# Changing an antibody Fv against a Paraburkholderia DUF7079 domain-containing protein

Target sequence: MLKPDEVERRLPVWVALSELFLDTEFDEIACRYVAERLRCSGFGLQELEDILRDEVAPAFLPNLLVAGEWSGWSPEAVRDIVLGHLDKQSARARLPVILRREWRQRTMEPVARDWEKVKATLISSASS

Starting Fv: VH: QVQLVQSGAEVKKPGSSVKVSCEASGVSLSRAIVSWVRQAPGQGLEWMGGIIPKFFLLNYAQKFQGRVTITADGLTSTVYMELSRLRSEDTAVYFCARTKKDPKGSKSLDVIWGQGTMVTVSA VL: DIQMTQSPSSLSASVGDRVTITCRASQSIGNRLNWYQQKPGKAPSLLIFSASNLRSGVPSRFSGSGSGTDFTLTISSLQPEDFATYYCQQLFNFPWTFGQGTKVEIK

Backbone model:
């Protein structure tokens, strides 16, 4: 579905956002790291939130549900995981609008606190 | 005390469908990954698909895409797998399996299996 | 899809033997690998999660090692109840594929 140039443009964002789904504490160092990568991405804040909600969270949410040692994913792994998810997304796209809206909200729940920290860091950096 | 109990054995004719249930007792399946795995006689384990009920996240192995449907009833903590257009090579034991962090341990993982459901497809 | 190749497909061993089973992934899966034991007529049961962590209640003679693409299950001193089929499974990406199994038989 996504063109190759769109994939290449999104890949750094996917890699950065995947850090929210590691089975480790999301501390201030991790938060600043993610925020810096996102700040350099060329995407606006709403676009970044949409990418997290629709592309990254659904692909990586199983990782938060499965315990293990997670040192992070290589960019190649992130690409494969996100593209694999996007290729299978059509079944959910056929759900009634109300269910799709609820699904989108629910996928953000496990990382909402950490994402709010990242957003706050992005906004703070932009105004300074 | 989590236990997965599956519906009973089935004998089916080619071309029909089968629907197997998997009911959890003592806990909700909503935030778990519930997989369906089959095993033909004398063969290995084959992952068919899975669901995370709370998030409507469905994944099917390509081999079964278009024939398998996995659904969940959050009220009864039951997951279903329906396999259509059955053929003799679909004869197998069908297992459900729940994968989730162990709620008692520090981020440890557990996998709990149902007892299996024998589905026999013969003319 | 990520292919999981187990070796050997079967082996014969005596009580007390050290048994080693390997599993190779077609691409790196980090440590996202489980090992299962299955006895005839029974459902599989989890032995090891995340490559090297024993499930609670599993005897310490079982151990797992490896990361990336190459993984090993070891039984340090085989017991009569260990005659079973063993499977690896990757949980890195869907579909969560299994190895073909390794049958451990008494000699």
């Amino acid at each position: 579905m996504l063109k190759p140039d769109e994939v290449e443009r999104r890949l750094p964002v996917w890699v950065a956002l995947s850090e929210l789904f590691l089975d480790t504490e999301f501390d201030e160092i991790a938060c600043r790291y993610v925020a810096e990568r996102l700040r350099c991405s060329g995407f606006g804040l709403q676009e970044l939130e949409d990418i997290l909600r629709d592309e990254v969270a659904p692909a990586f949410l199983p990782n938060l549900l499965v315990a293990g040692e997670w040192s992070g994913w290589s960019p190649e792994a992130v690409r494969d995981i996100v593209l694999g998810h996007l290729d299978k997304q059509s079944a959910r796209a056929r759900l009634p609008v109300i269910l799709r809206r609820e699904w989108r909200q629910r996928t953000m729940e496990p990382v909402a606190r950490d994402w709010e920290k990242v957003k706050a860091t992005l906004i703070s950096s932009a105004s300074s | 005390q989590v236990q997965l109990v599956q519906s009973g054995a089935e004998v089916k004719k080619p071309g029909s469908s089968v629907k197997v249930s998997c009911e959890a007792s003592g806990v909700s399946l909503s935030r778990a990954i519930v997989s369906w795995v089959r095993q033909a006689p004398g063969q290995g384990l084959e992952w068919m698909g899975g669901i995370i009920p709370k998030f409507f996240l469905l994944n099917y192995a390509q081999k079964f895409q278009g024939r398998v449907t996995i659904t969940a009833d959050g009220l009864t903590s039951t997951v279903y797998m329906e396999l259509s257009r059955l053929r003799s090579e679909d004869t197998a034991v069908y297992f459900c399996a729940r994968t989730k962090k162990d709620p008692k341990g520090s981020k440890s993982l557990d996998v709990i299996w149902g007892q299996g459901t024998m589905v026999t497809v013969s003319a | 899809d990520i292919q999981m190749t187990q070796s050997p497909s079967s082996l014969s061993a005596s009580v007390g033997d050290r048994v080693t089973i390997t599993c190779r992934a077609s691409q790196s899966i980090g440590n996202r690998l489980n090992w299962y034991q299955q006895k005839p007529g029974k459902a599989p049961s989890l032995l090891i999660f995340s490559a090297s962590n024993l499930r609670s209640g599993v005897p310490s003679r079982f151990s797992g090692s490896g990361s990336g693409t190459d993984f090993t299950l070891t039984i340090s001193s085989l017991q009569p109840e260990d005659f079973a089929t063993y499977y690896c499974q990757q949980l890195f990406n869907f579909p969560w594929t299994f190895g073909q199994g390794t049958k451990v038989e008494i000699k």

Numbering runs sequentially along each chain, and antibody residues are marked VH or VL. All structures and binding outcomes here came from computation, not measurement.

The site combined helices and loops. The target's Pro62, Leu65 and Val66 formed a hydrophobic center, met by both antibody chains. CDR-H2 reached the target's Trp103, Arg106 and Glu109, CDR-H3 its Asp23, and CDR-L3 its Trp73, Ala77 and Ile81. Each round changed the parent, the best design so far.

## Round 1: VH p.Phe55Met, VH p.Lys100Met, VL p.Arg32Ile

VH Phe55 lay against the target's Leu61, Arg106, Thr107 and Pro110, with a backbone hydrogen bond to Trp103. VH Lys100 grazed target Leu65, and VL Arg32 hydrogen-bonded to target Asn63.

The variant was predicted to bind far more weakly than the parent and was dropped. No reliable pose emerged, so the cause remained unclear.

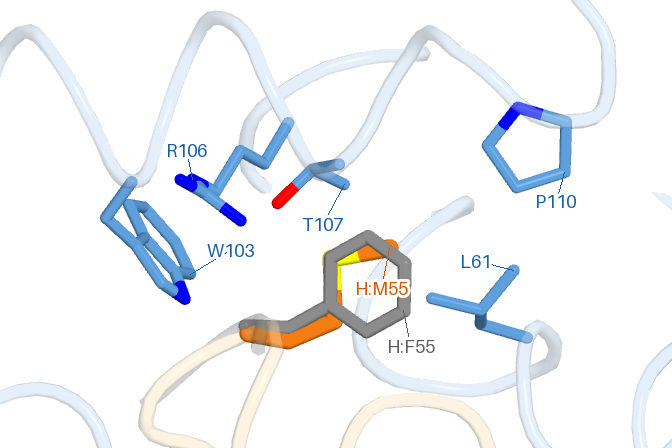
VH p.Phe55Met near target Leu61, Arg106 and Pro110, with the old side chain gray, the new one orange and target residues blue. Each close-up shows one of several predicted models, with close polar atoms joined by dashes; the text follows the consensus of the predictions, so the two can differ.

## Round 2: VH p.Lys107Ile, VH p.Leu109Phe, VL p.Leu91Gly

VH Leu109 rested on the target's Val66 and Ala67. VH Lys107 and VL Leu91 had no lasting target contact.

This binder was expected to bind much less avidly than the parent, which stayed. Its placement was too uncertain to reveal which change mattered.

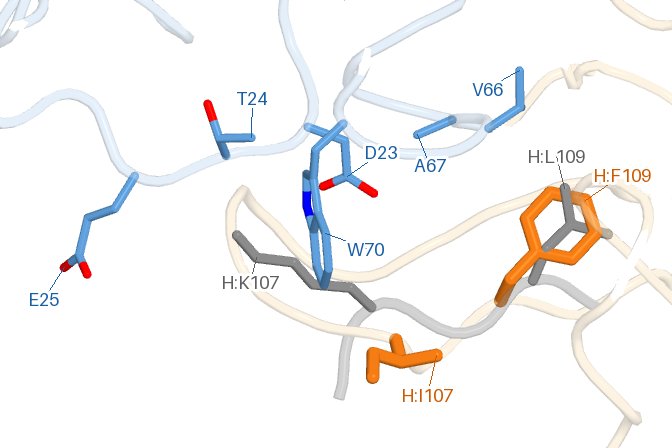
VH p.Leu109Phe and p.Lys107Ile near target Asp23, Val66 and Ala67.

## Round 3: VH p.Phe55Tyr, VH p.Gly105Arg, VH p.Leu109Met

VH Phe55 and VH Leu109 still had the contacts described above, while VH Gly105 had no steady partner.

The changes seemed to help predicted binding, and all were kept. VH Tyr55 retained the ring's packing but lost the backbone bond to target Trp103. VH Met109 covered the same residues as leucine, and VH Arg105 found no partner. These contacts did not explain the gain.

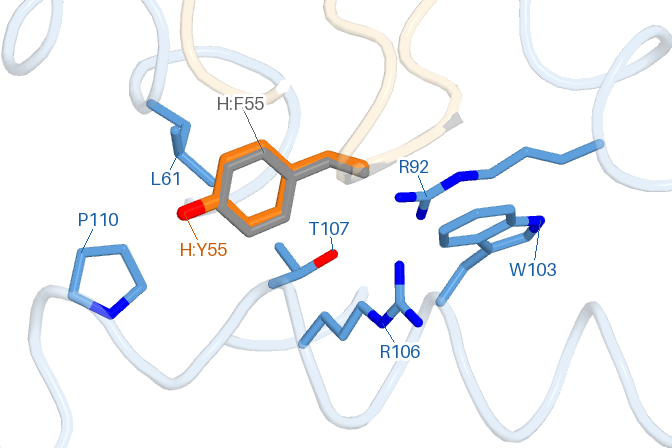
VH p.Phe55Tyr among target Leu61, Trp103, Arg106, Thr107 and Pro110.

## Round 4: VH p.Phe56Tyr, VL p.Arg32Lys, VL p.Phe92Ile

In the new parent, VH Phe56 touched the target's Leu95 and Trp103. VL Arg32 bonded to target Asn63 and leaned on Trp70, while VL Phe92 spanned target Trp70, Trp73, Ala77 and Ile81.

Predicted binding was weaker, so the parent stood. VH Tyr56 kept only target Leu95, VL Lys32 shifted to target Gly68, and VL Ile92 merely brushed target Ile81. VH Tyr60 picked up target Ala91, but the lost tryptophan packing probably outweighed that.

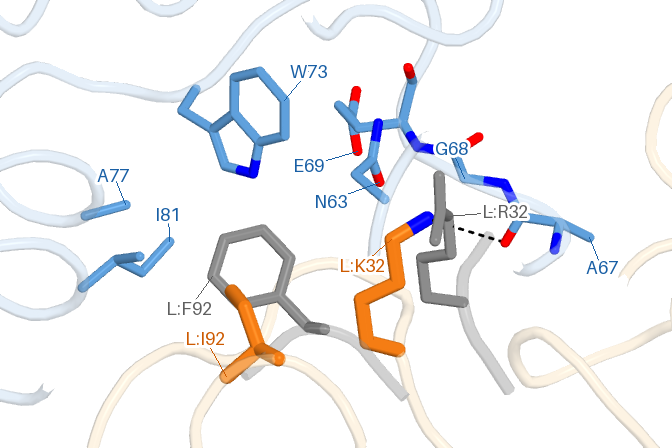
VL p.Arg32Lys and p.Phe92Ile near target Asn63, Gly68, Trp73 and Ile81.

## Round 5: VH p.Tyr55His, VL p.Phe92Glu, VL p.Phe94Trp

VH Tyr55 sat between the target's Leu61 and Pro110, VL Phe92 covered the Trp73 patch, and VL Phe94 touched target Pro62.

The binder was modelled as far less avid than the parent and was discarded, with no dependable pose. A charged glutamate plausibly suited the hydrophobic patch poorly, though either other change could have been responsible.

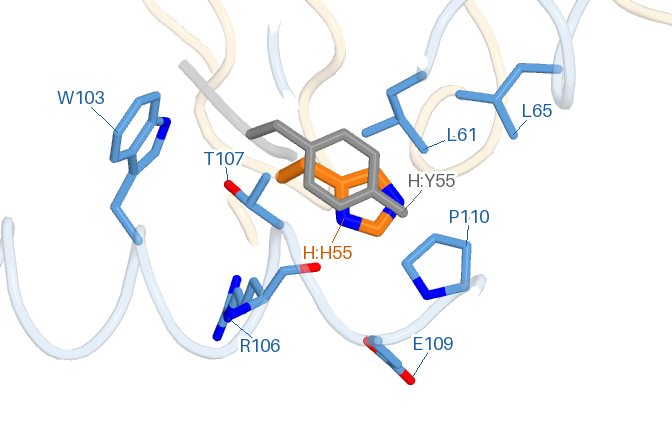
VH p.Tyr55His near target Leu61, Arg106, Thr107 and Pro110.

## Round 6: VL p.Phe92Leu

The ring of VL Phe92 packed against the target's Trp70, Trp73, Ala77 and Ile81.

The change appeared to hurt predicted binding and was not kept. Leucine only skimmed target Trp73 and Ile81. This lone change suggested that hydrophobicity was not enough, and that the patch suited phenylalanine's flat shape and reach.

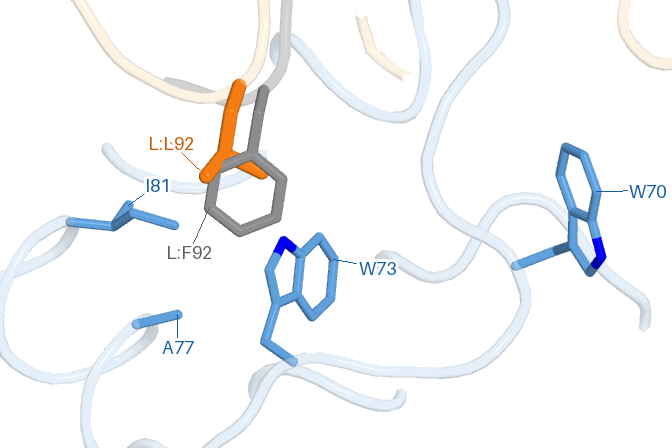
VL p.Phe92Leu beside target Trp70, Trp73, Ala77 and Ile81.

## Round 7: VH p.Ile52Phe, VH p.Ser108Phe

VH Ile52 nestled against the target's Pro62 and Leu65, and VH Ser108 lightly touched target Ala67.

The variant was computed to bind much more weakly, leaving the parent in place. Either new ring might have crowded the interface, but no trustworthy pose was available to show it.

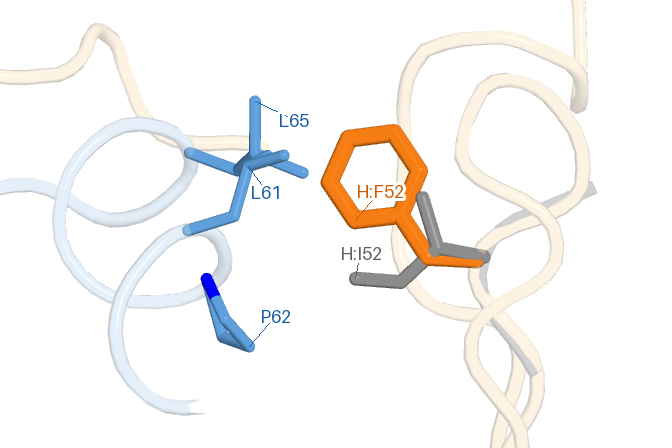
VH p.Ile52Phe, overlaid on the parent's pose, near target Leu61, Pro62 and Leu65.

## Round 8: VH p.Ser106Lys, VH p.Lys107Arg

VH Ser106 had no stable contact. In this parent, VH Lys107 packed against target Glu69 and formed a salt bridge with it.

The binder was expected to bind more avidly and became the parent. VH Arg107 traded the salt bridge for hydrogen bonds to the target's Asp23 backbone and Thr24, plus packing on Trp70. Arginine's flat tip, with several hydrogen-bond donors, likely suited this spot. VH Lys106 made no steady contact, although an indirect contribution remained possible.

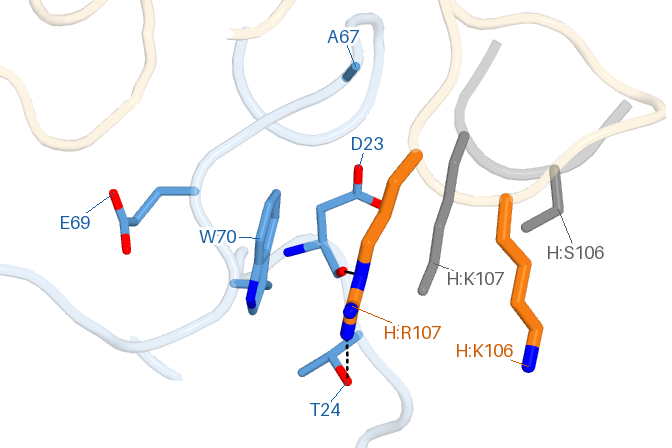
VH p.Lys107Arg and p.Ser106Lys near target Asp23, Thr24, Glu69 and Trp70.

## Round 9: VH p.Lys54Tyr

VH Lys54 made a backbone hydrogen bond to target Arg106 and a salt bridge with target Glu109.

The change seemed to improve predicted binding and was carried forward. Tyrosine kept the backbone bond, packed against both residues and hydrogen-bonded to the glutamate. Nearby, VH Phe56 gained a backbone bond to target Arg92 and lost its packing on Trp103. A ring with a polar tip apparently offered more than an exposed charge pair.

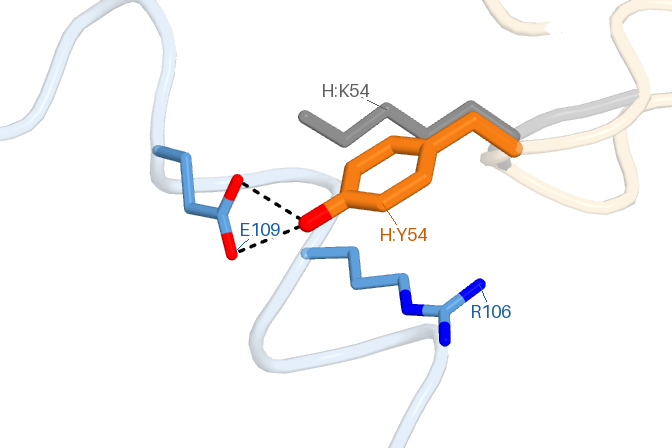
VH p.Lys54Tyr beside target Arg106 and Glu109.

## Round 10: VH p.Ile52Val, VH p.Tyr55Asn, VL p.Phe92Met

VH Ile52 touched target Pro62 and Leu65. VH Tyr55 had its usual packing plus a backbone bond to target Arg92, and VL Phe92 lay on target Trp73 and Ala77.

Predicted binding was far weaker, and the parent remained. VH Val52 lost target Pro62, and VL Met92 made only glancing contacts. VH Asn55 bonded to target Trp103 and Thr107 but gave up the ring's packing, while VH Tyr54 and Phe56 also lost contacts. New interactions, including a salt bridge from VH Arg31 to target Glu109, apparently could not replace the lost surface.

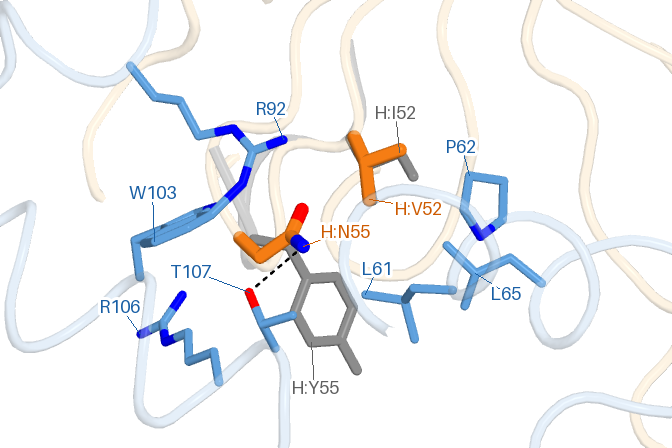
VH p.Tyr55Asn and p.Ile52Val near target Pro62, Leu65, Trp103 and Thr107.

## Round 11: VH p.Leu57Ile, VL p.Arg32Ala, VL p.Leu91Tyr

VH Leu57 packed on the target's Pro58, Leu61 and Arg92. VL Arg32 now formed a salt bridge with target Glu69, and VL Leu91 had no persistent contact.

This binder was predicted to be more avid and replaced the parent. VL Tyr91 reached target Val66 and Ala67 and hydrogen-bonded to the Ala67 backbone. VH Ile57 touched the target only lightly and VL Ala32 had no steady contact, while VH Phe56 exchanged target Leu95 for Trp103 and Arg106. The tyrosine was a plausible contributor, but was never tested alone.

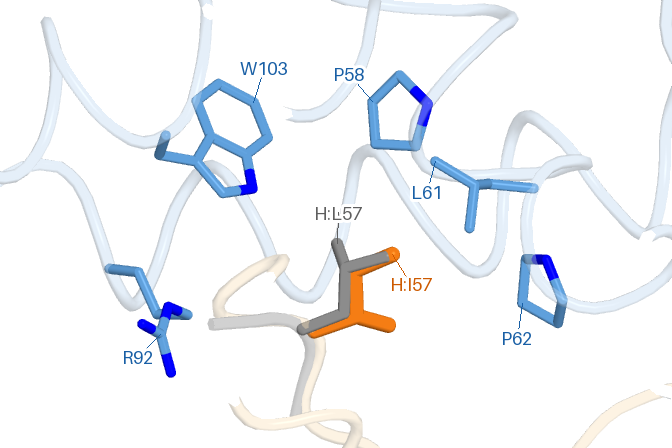
VH p.Leu57Ile near target Pro58, Leu61, Pro62 and Arg92.

## Round 12: VH p.Ile33Gly, VH p.Tyr54Lys, VH p.Lys100Pro

VH Ile33 covered target Pro62 and Leu65, VH Tyr54 engaged target Arg106 and Glu109, and VH Lys100 grazed target Leu65.

The changes seemed to hurt predicted binding badly and were dropped, with no credible pose. Lysine undid the gain of round 9, while glycine may have left a gap and proline may have distorted CDR-H3.

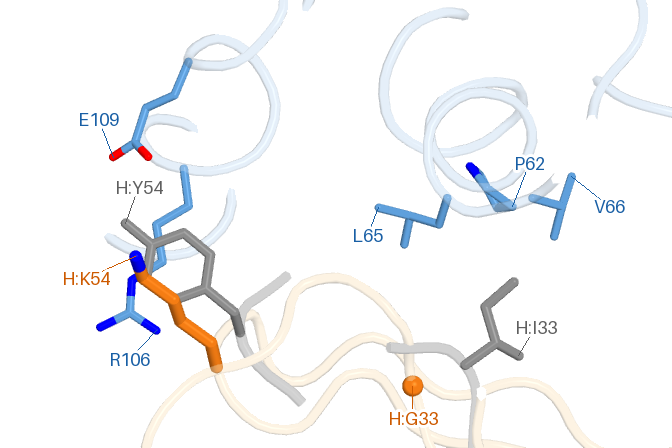
VH p.Tyr54Lys and p.Ile33Gly, overlaid on the parent's pose, near target Pro62, Leu65, Arg106 and Glu109.

## Round 13: VH p.Tyr54Phe, VH p.Thr99Trp, VH p.Met109Phe

VH Tyr54 hydrogen-bonded to target Glu109 and lay against Arg106. VH Thr99 brushed target Leu65 and Val66, and VH Met109 rested on target Val66 and Ala67.

The variant was expected to bind more weakly, so the parent held. VH Trp99 and Phe109 both packed on target Val66. VH Phe54 kept target Arg106 but lost Glu109, which VH Arg31 and Tyr55 took up. VH Phe56 lost target Arg106, and VH Arg107 its bond to target Thr24. The missing hydroxyl may have mattered, as may the added bulk in CDR-H3.

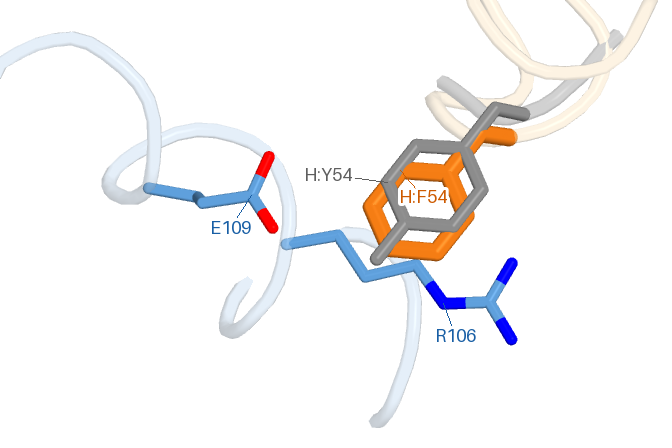
VH p.Tyr54Phe beside target Arg106 and Glu109.

## Round 14: VH p.Tyr55Arg, VH p.Phe56Arg, VL p.Phe92Trp

VH Tyr55 held its place by target Leu61 and Pro110. VH Phe56 packed on target Glu102, Trp103 and Arg106, with a backbone bond to Arg92. VL Phe92 touched target Trp73 and Ala77.

The binder was modelled as much less avid and was set aside, lacking a reliable pose. Swapping rings for positive charges near the target's arginines was a possible cause, but the tryptophan could not be excluded.

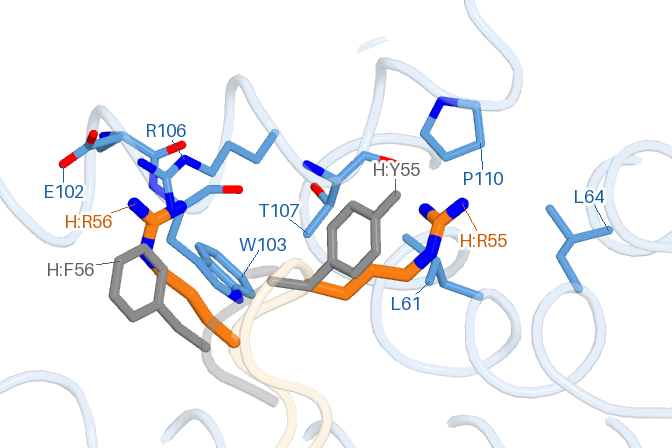
VH p.Tyr55Arg and p.Phe56Arg, overlaid on the parent's pose, near target Glu102, Trp103 and Arg106.

## The resulting design

The round 11 design was the best overall, with a confidently modelled interface and far stronger predicted binding than the start. It carried the changes from rounds 3, 8, 9 and 11.

Final Fv: VH: QVQLVQSGAEVKKPGSSVKVSCEASGVSLSRAIVSWVRQAPGQGLEWMGGIIPYYFILNYAQKFQGRVTITADGLTSTVYMELSRLRSEDTAVYFCARTKKDPKRKRSMDVIWGQGTMVTVSA VL: DIQMTQSPSSLSASVGDRVTITCRASQSIGNALNWYQQKPGKAPSLLIFSASNLRSGVPSRFSGSGSGTDFTLTISSLQPEDFATYYCQQYFNFPWTFGQGTKVEIK

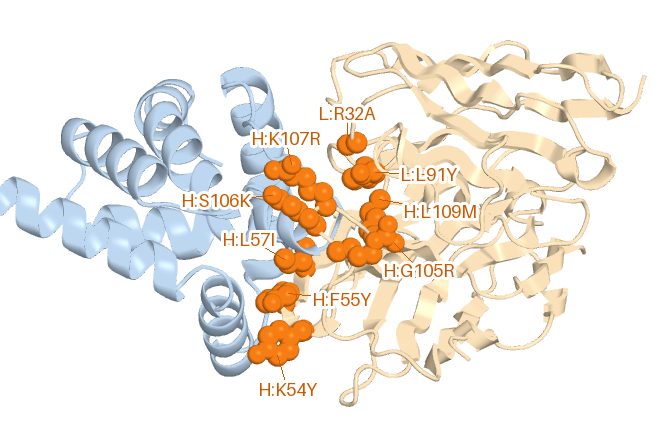
The final complex, with the target pale blue, the binder pale orange and side chains differing from the start as orange spheres.

## What the target wants

The predictions favored an aromatic CDR-H2, with VH Tyr54, Tyr55 and Phe56 along the target's Trp103 to Pro110 stretch and VH Tyr54 bonding to its Glu109. They favored hydrophobic cover of the target's Pro62 to Ala67 center, supplied by VH Ile33, Ile52 and Met109 and VL Tyr91, Phe94 and Trp96. Long basic side chains suited target Asp23 and Thr24, where VH Lys101 made a salt bridge and VH Arg107 made hydrogen bonds. Phenylalanine was preferred at VL 92, against target Trp73.

The models argued against replacing VL Phe92, removing the rings at VH 54 to 56, or resizing VH Ile52. They also showed that a salt bridge could be traded for packing combined with hydrogen bonds. Only VH p.Lys54Tyr and VL p.Phe92Leu were tested alone, so the other preferences remained tentative.